# Shaping a helical minibinder against cerato-platanin

The target is a cerato-platanin from the Orbiliaceae, a member of a family of small secreted fungal proteins.

Target sequence: MQLTSVLTLLVASVSASQLRWDTNYNDAASIPLVNIACSDHTNGFITKYHFPRTANTQQLRTKLQPGVHFAARDVTWAVDKNCGQCWLAKSTDGKRSAYFTTIDHADGTIVAGQEMFKALSAHGTTSEGVLTVYIYDQPRSKCWKS

The site of interest is built mostly from loops and mixes acidic, polar and nonpolar side chains. The binder is a helical protein of 69 residues.

Starting binder: MSEFLRWQRRRLPRARAVVRRNGGNPRAERLVRRAERLLDEAERRGVDSDSVRRSFFALLYAIYREARQ

The predicted pose of the binder on its target:
Amino acid sequence: MQLTSVLTLLVASVSASQLRWDTNYNDAASIPLVNIACSDHTNGFITKYHFPRTANTQQLRTKLQPGVHFAARDVTWAVDKNCGQCWLAKSTDGKRSAYFTTIDHADGTIVAGQEMFKALSAHGTTSEGVLTVYIYDQPRSKCWKS
Amino acid sequence: MSEFLRWQRRRLPRARAVVRRNGGNPRAERLVRRAERLLDEAERRGVDSDSVRRSFFALLYAIYREARQ
Repeated sequence: MQLTSVLTLLVASVSASQLRWDTNYNDAASIPLVNIACSDHTNGFITKYHFPRTANTQQLRTKLQPGVHFAARDVTWAVDKNCGQCWLAKSTDGKRSAYFTTIDHADGTIVAGQEMFKALSAHGTTSEGVLTVYIYDQPRSKCWKS
Repeated sequence: MSEFLRWQRRRLPRARAVVRRNGGNPRAERLVRRAERLLDEAERRGVDSDSVRRSFFALLYAIYREARQ
């Protein structure tokens, strides 16, 4: 088998990414949905779930599978098909993992809450400020209830 | 300033830092300034509309796309 068969690279689909944290994405945080990139419009959550414009991320969280975290990443705006994309993040040693779904725009890194950051930290802390993680594309059903 | 505009304005220093880390592309720098002017105008007029939101996120997307060119 060649070293880098397309299938092997695509199956491994390993994207080394930087993970940072912001308390705005904490599991208990409550941000008005109109403030995030995936707000309304074609692929935004207000539209998808028929929320009032006063809804917040806690109401959105009721649509998630248990244990899934919100994060910001490469989503541009509510027309972006990546709104609500589901990912599995793994620590570089493979020992820790967390599911996250993208709801907001970030600078090309993954910005999640402290809970997800701690789950991927070898020390269970946020003091590193940034971690390297691998992310794996997942079916939306792994992040969202149907 | 509305909570929305305040929240979105915090994105601009991050975007500018990304532009600089990727070589300071002049087109990306111009887009950052355009996004800043959009927010300044919206703040001056007290406007938080769907049009302002669409325009701002379109600019933010363009900034990051240009910065990575």

Every structure and outcome here is computed from models of the two proteins together, and none is measured. Each round makes changes to the parent sequence, the best design so far. The starting binder has no reliably modeled position on the target, so its contacts cannot be assigned.

## Round 1: R14E/D50F/Y64Q

These changes reverse a charge in binder helix 1, and add one aromatic ring while removing another in helix 3. In silico, affinity declines relative to the parent sequence. No dependable complex emerges to explain why.

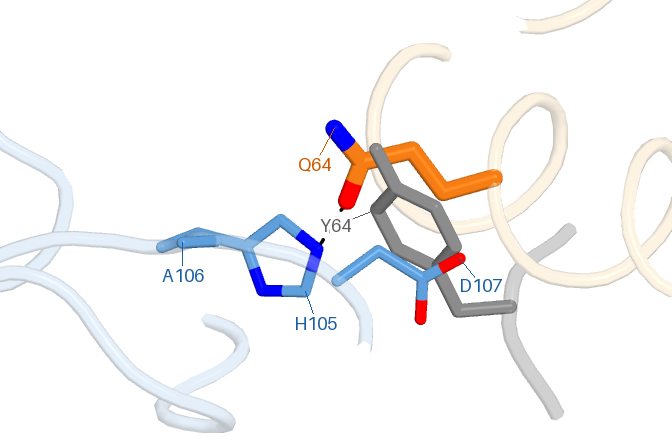
Y64Q beside target H105, A106 and D107, with the old side chain gray, the new one orange and target residues blue. Dashes in these pictures mark polar contacts in a single prediction; the discussion ignores those that don't recur across predictions.

## Round 2: F4D/R21I/R54N

An acid replaces a phenylalanine and two arginines become neutral, lowering the binder's positive charge. The target is expected to find this variant a looser partner. Its placement remains uncertain, as does the cause.

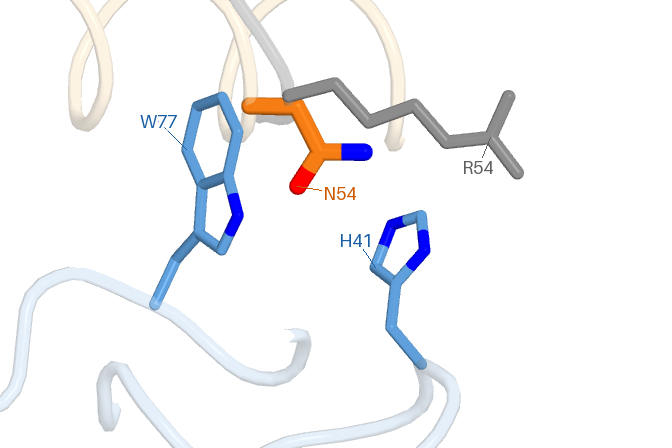
R54N with target H41 and W77.

## Round 3: D50P/L60K

Helix 3 receives a proline for an aspartate and a lysine for a leucine. Should these changes be made, recognition of the target is predicted to deteriorate. Proline restricts the backbone and lysine puts charge at a nonpolar position, but no contacts are available to support either explanation.

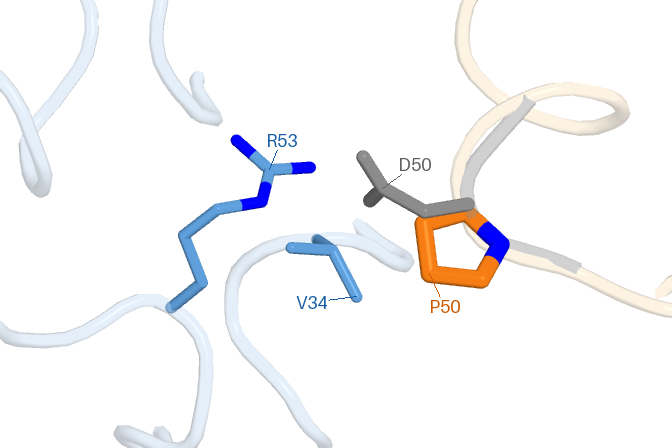
D50P near target V34 and R53, with the old binder overlaid on the new pose.

## Round 4: R11S

A long, positive side chain in helix 1 becomes short and neutral. Computationally, this binder compares unfavorably with the parent sequence. Arginine appears useful here, although neither model establishes a partner for it.

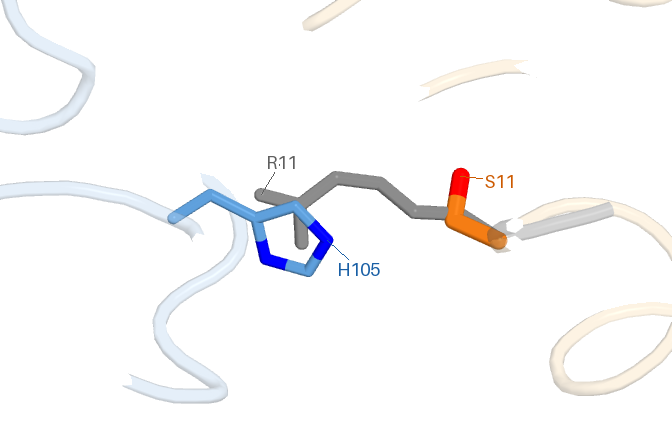
R11S near target H105, with the old binder overlaid on the new pose.

## Round 5: R11L

The same arginine now becomes leucine, which is nonpolar and well suited to helices. Predicted binding is weaker. Contacts are still undefined, but the losses with both serine and leucine suggest that arginine's charge or reach matters.

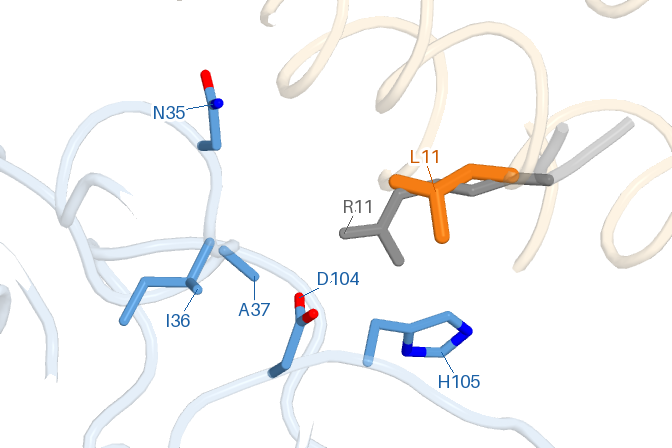
R11L among target N35, I36, A37, D104 and H105.

## Round 6: R10L/R21K

Two other helix 1 arginines are replaced, with only position 21 keeping its charge. In terms of modeled binding, the variant is impaired. It has no settled interface from which to draw a reason.

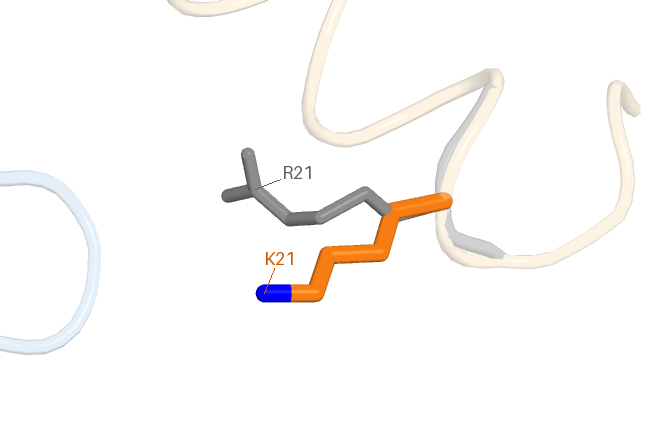
R21K with the old binder overlaid on the new pose and no target residue close enough to draw.

## Round 7: W7R/E43N/R54E

Each helix takes a change: the first trades an aromatic ring for a charge, the second loses an acid, and the third has a charge reversed. Computed affinity is about level with that of the parent sequence, which is retained. Neither docks convincingly, so the tie says little about the individual positions.

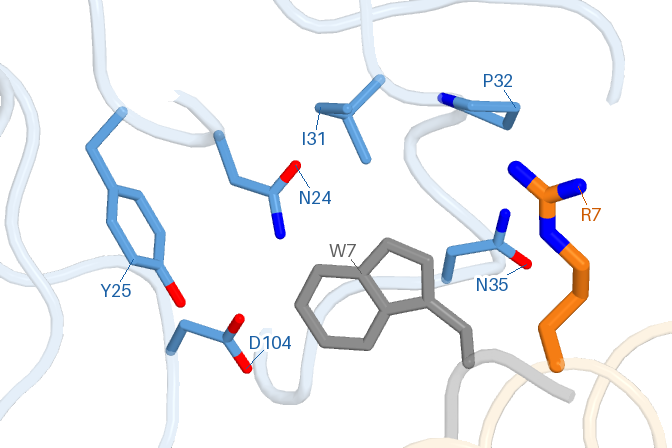
W7R with target N24, Y25, I31, P32, N35 and D104.

## Round 8: R53H

Binder R53, in helix 3, becomes a shorter, mostly neutral histidine. With this change, the target is predicted to hold the binder more loosely. Lost charge or length may be responsible, though the complex is too uncertain to tell.

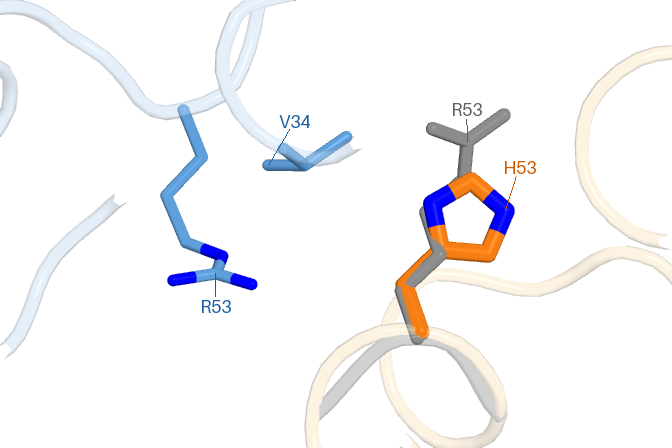
Binder R53H near target V34 and R53, with the old binder overlaid on the new pose.

## Round 9: E3H/R11H/F57M

Histidines replace two charged residues in helix 1, and flexible methionine replaces a ring in helix 3. Recognition is expected to deteriorate. No clear contacts appear, and although the result fits the earlier losses at position 11, the other changes may contribute.

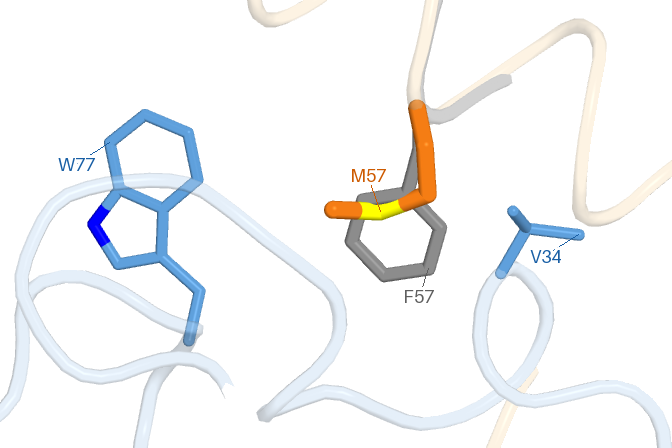
F57M near target V34 and W77, with the old binder overlaid on the new pose.

## Round 10: R14K/D50E/Y61H

The parent sequence is still the starting binder. Two changes preserve charge while altering shape and reach, and the third installs a smaller ring. Computationally, the variant binds more favorably, and it becomes the parent sequence.

The model now places the binder with confidence. Binder K14 forms a salt bridge with target D22. Binder E50 hydrogen-bonds to target H41 and rests against both it and target W77, while binder H61 meets target T76 and H105. Glutamate's extra methylene may bring its carboxylate within bonding range, and histidine may fit the loops better than tyrosine, but the three changes cannot be credited separately.

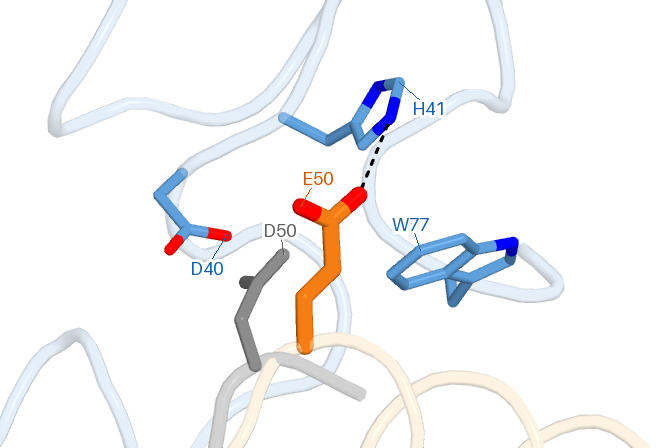
D50E with target D40, H41 and W77.

## Round 11: R54M

Binder R54 lies against target W77, and methionine offers a similarly flexible chain without the charge. Predicted binding is about the same, and the change is not kept. M54 touches the same tryptophan, suggesting that this contact does not require a positive charge.

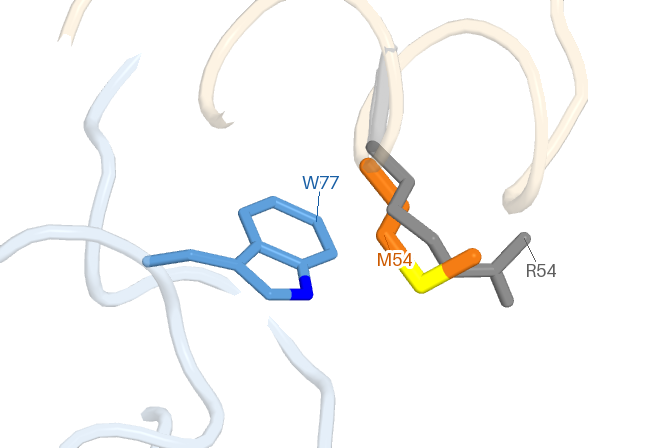
R54M beside target W77.

## Round 12: F4V

Binder F4 contacts target V34 and is replaced by a smaller hydrophobic residue. Modeled binding is greatly improved, and F4V joins the parent sequence.

V4 keeps the contact with target V34, and the gains appear in helix 3: binder R53 now hydrogen-bonds to target S39, and binder F57 meets target I36. Removing bulk at one edge may allow the whole binder to seat more closely.

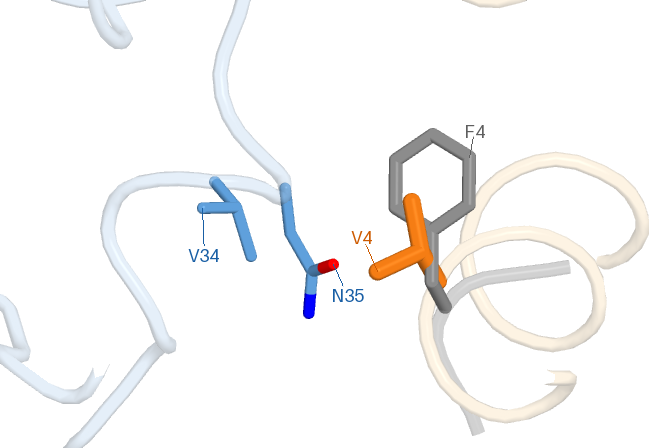
F4V with target V34 and N35.

## Round 13: E3T/W7F

Binder E3 has no lasting target contact, whereas W7 lies across target N24, I31 and N35. In silico, changing both lowers affinity relative to the parent sequence.

F7 retains the same neighbors, and T3 only grazes target N35. Tryptophan's broader, more polar ring may cover this mixed surface better, although an effect of threonine cannot be excluded.

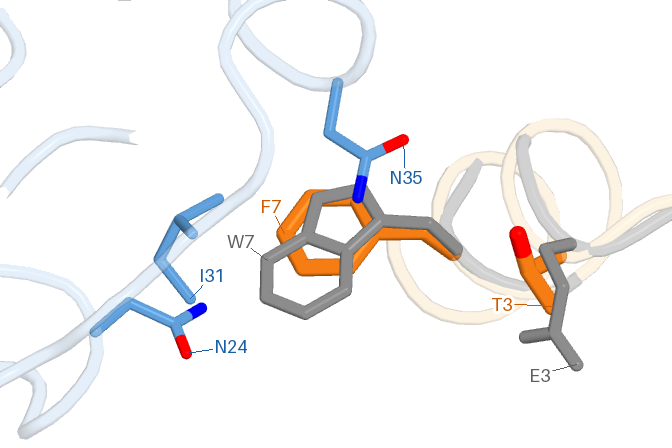
W7F and E3T with target N24, I31 and N35.

## Round 14: K14F/R54A/Y64F

In the parent sequence, K14 pairs with target D22, R54 touches target W77, and Y64 rests on target H105, A106 and D107. The target is expected to find the triple variant a far looser partner.

The binder no longer has a dependable placement. Phenylalanine cannot make the salt bridge, alanine offers little packing surface, and position 64 loses its hydroxyl. Any of these could contribute.

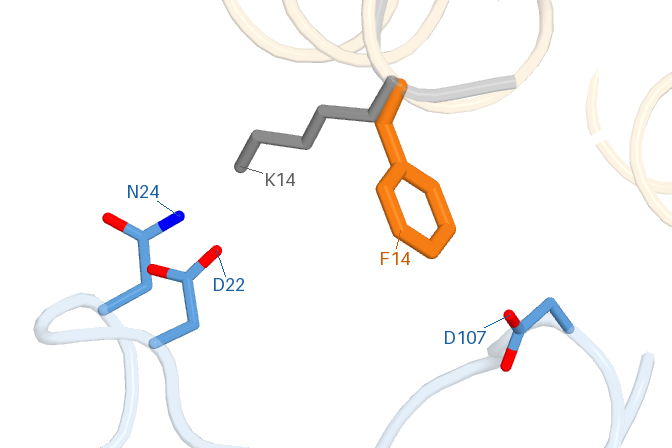
K14F near target D22, N24 and D107, with the variant overlaid on the earlier design's pose.

## Round 15: R68Y

Binder R68, near the end of helix 3, hydrogen-bonds to the backbone of target D107. Should it become tyrosine, predicted recognition deteriorates sharply.

This change alone leaves the docking uncertain. Arginine's flexible chain and hydrogen-bond donors probably secure this end of the helix in a way that a rigid phenol cannot.

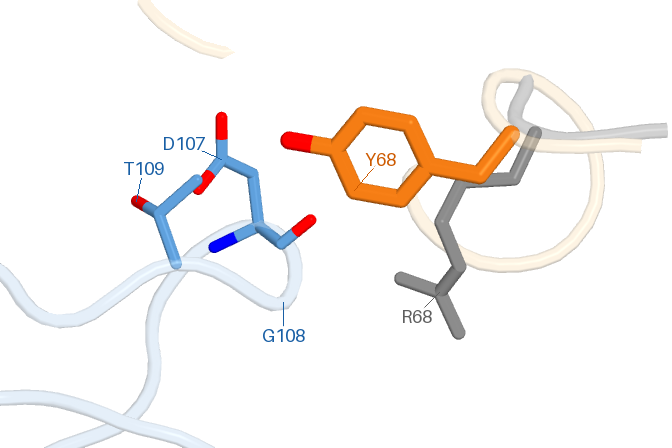
R68Y near target D107, G108 and T109, with the variant overlaid on the earlier design's pose.

## Round 16: E3S/R54H

Serine replaces binder E3, which has no steady partner, and histidine replaces R54 against target W77. Computationally, this binder compares favorably with the parent sequence, and both changes are carried forward.

S3 also lacks a steady partner and H54 still touches target W77, so the contacts do not explain the gain. Ring-to-ring packing or the removal of a negative charge from a binder facing an acidic site might help, but neither change is tested alone.

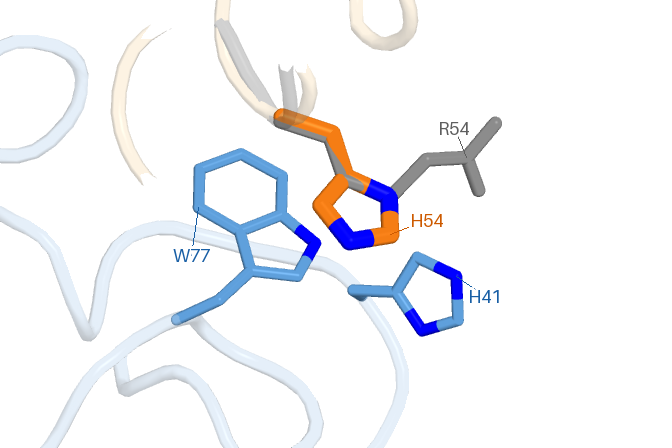
R54H with target H41 and W77.

## Round 17: R11K/K14R/H54R

Binder R11 hydrogen-bonds to the backbone of target N35 and forms a salt bridge with target D104. It becomes lysine, while arginine returns at K14, the partner of target D22, and at H54, beside target W77. Predicted binding is much weaker.

The complex loses its defined arrangement even though positions 11 and 14 stay positive. Earlier parent sequences dock with R54, so the helix 1 changes are the likelier cause, perhaps because their polar contacts need a particular geometry.

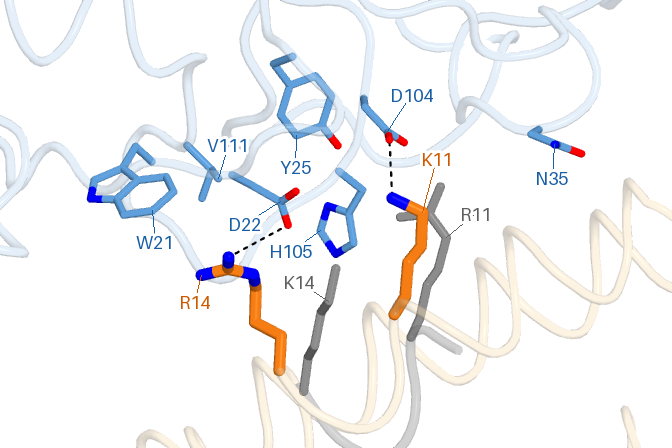
R11K and K14R among target residues including D22, N35, D104 and H105.

## Round 18: R11G/Y64F

Glycine removes the binder side chain that links target N35 and D104, and phenylalanine removes the hydroxyl from the ring lying on target H105, A106 and D107. Modeled binding is severely impaired.

No reliable interface remains. Losing arginine's contacts and loosening the helix is a plausible cause, but Y64F also appears in the large loss of round 14 and may share responsibility.

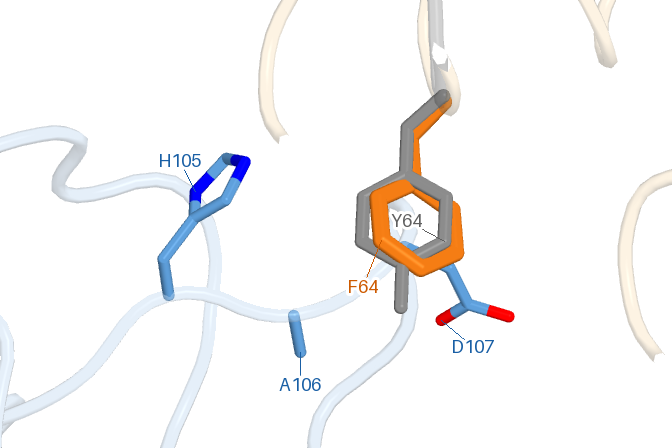
Y64F near target H105, A106 and D107, with the variant overlaid on the earlier design's pose.

## What the target wants from a binder

The best design comes from round 16 and carries E3S/F4V/R14K/D50E/R54H/Y61H. It has a confidently modeled interface and is predicted to bind far better than the starting binder.

Final binder: MSSVLRWQRRRLPKARAVVRRNGGNPRAERLVRRAERLLDEAERRGVDSESVRHSFFALLHAIYREARQ

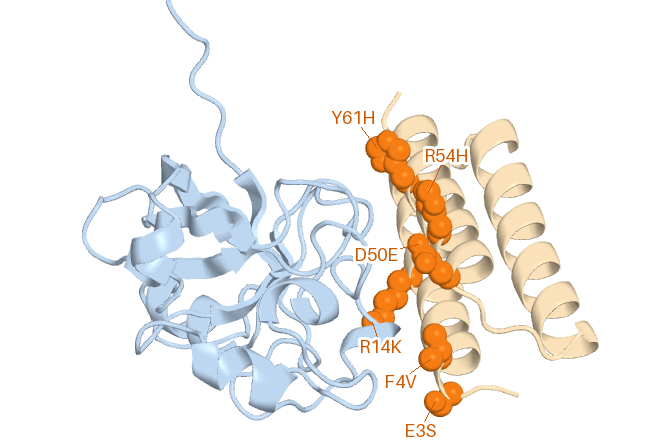
The final complex, with the target pale blue, the binder pale orange and side chains that differ from the start as orange spheres.

The predictions favor an interface carried by helices 1 and 3. In helix 1, they prefer compact valine to phenylalanine at position 4, against target V34, and support keeping a broad tryptophan at 7. Binder Q8 and R11 bond to the backbone of target N35, while the basic residues R11, K14 and R21 pair with target D104, D22 and D107, respectively.

In helix 3, the favored design has polar anchors at both ends. Binder E50 reaches target H41, binder R53 reaches target S39 and D40, and binder R68 holds the backbone of target D107. Between them, the rings of H54, F57, H61 and Y64, together with L60, cover the surface around target W77 and H105. Position 54 tolerates some variety.

The predictions argue most directly against phenylalanine at position 4, tyrosine at 68 and replacing R11. Changes to binder W7, K14 and Y64 also look risky, though that evidence comes from combined changes. Preserving charge alone may not be enough, since the models appear to favor side chains with the reach and shape to meet particular target partners.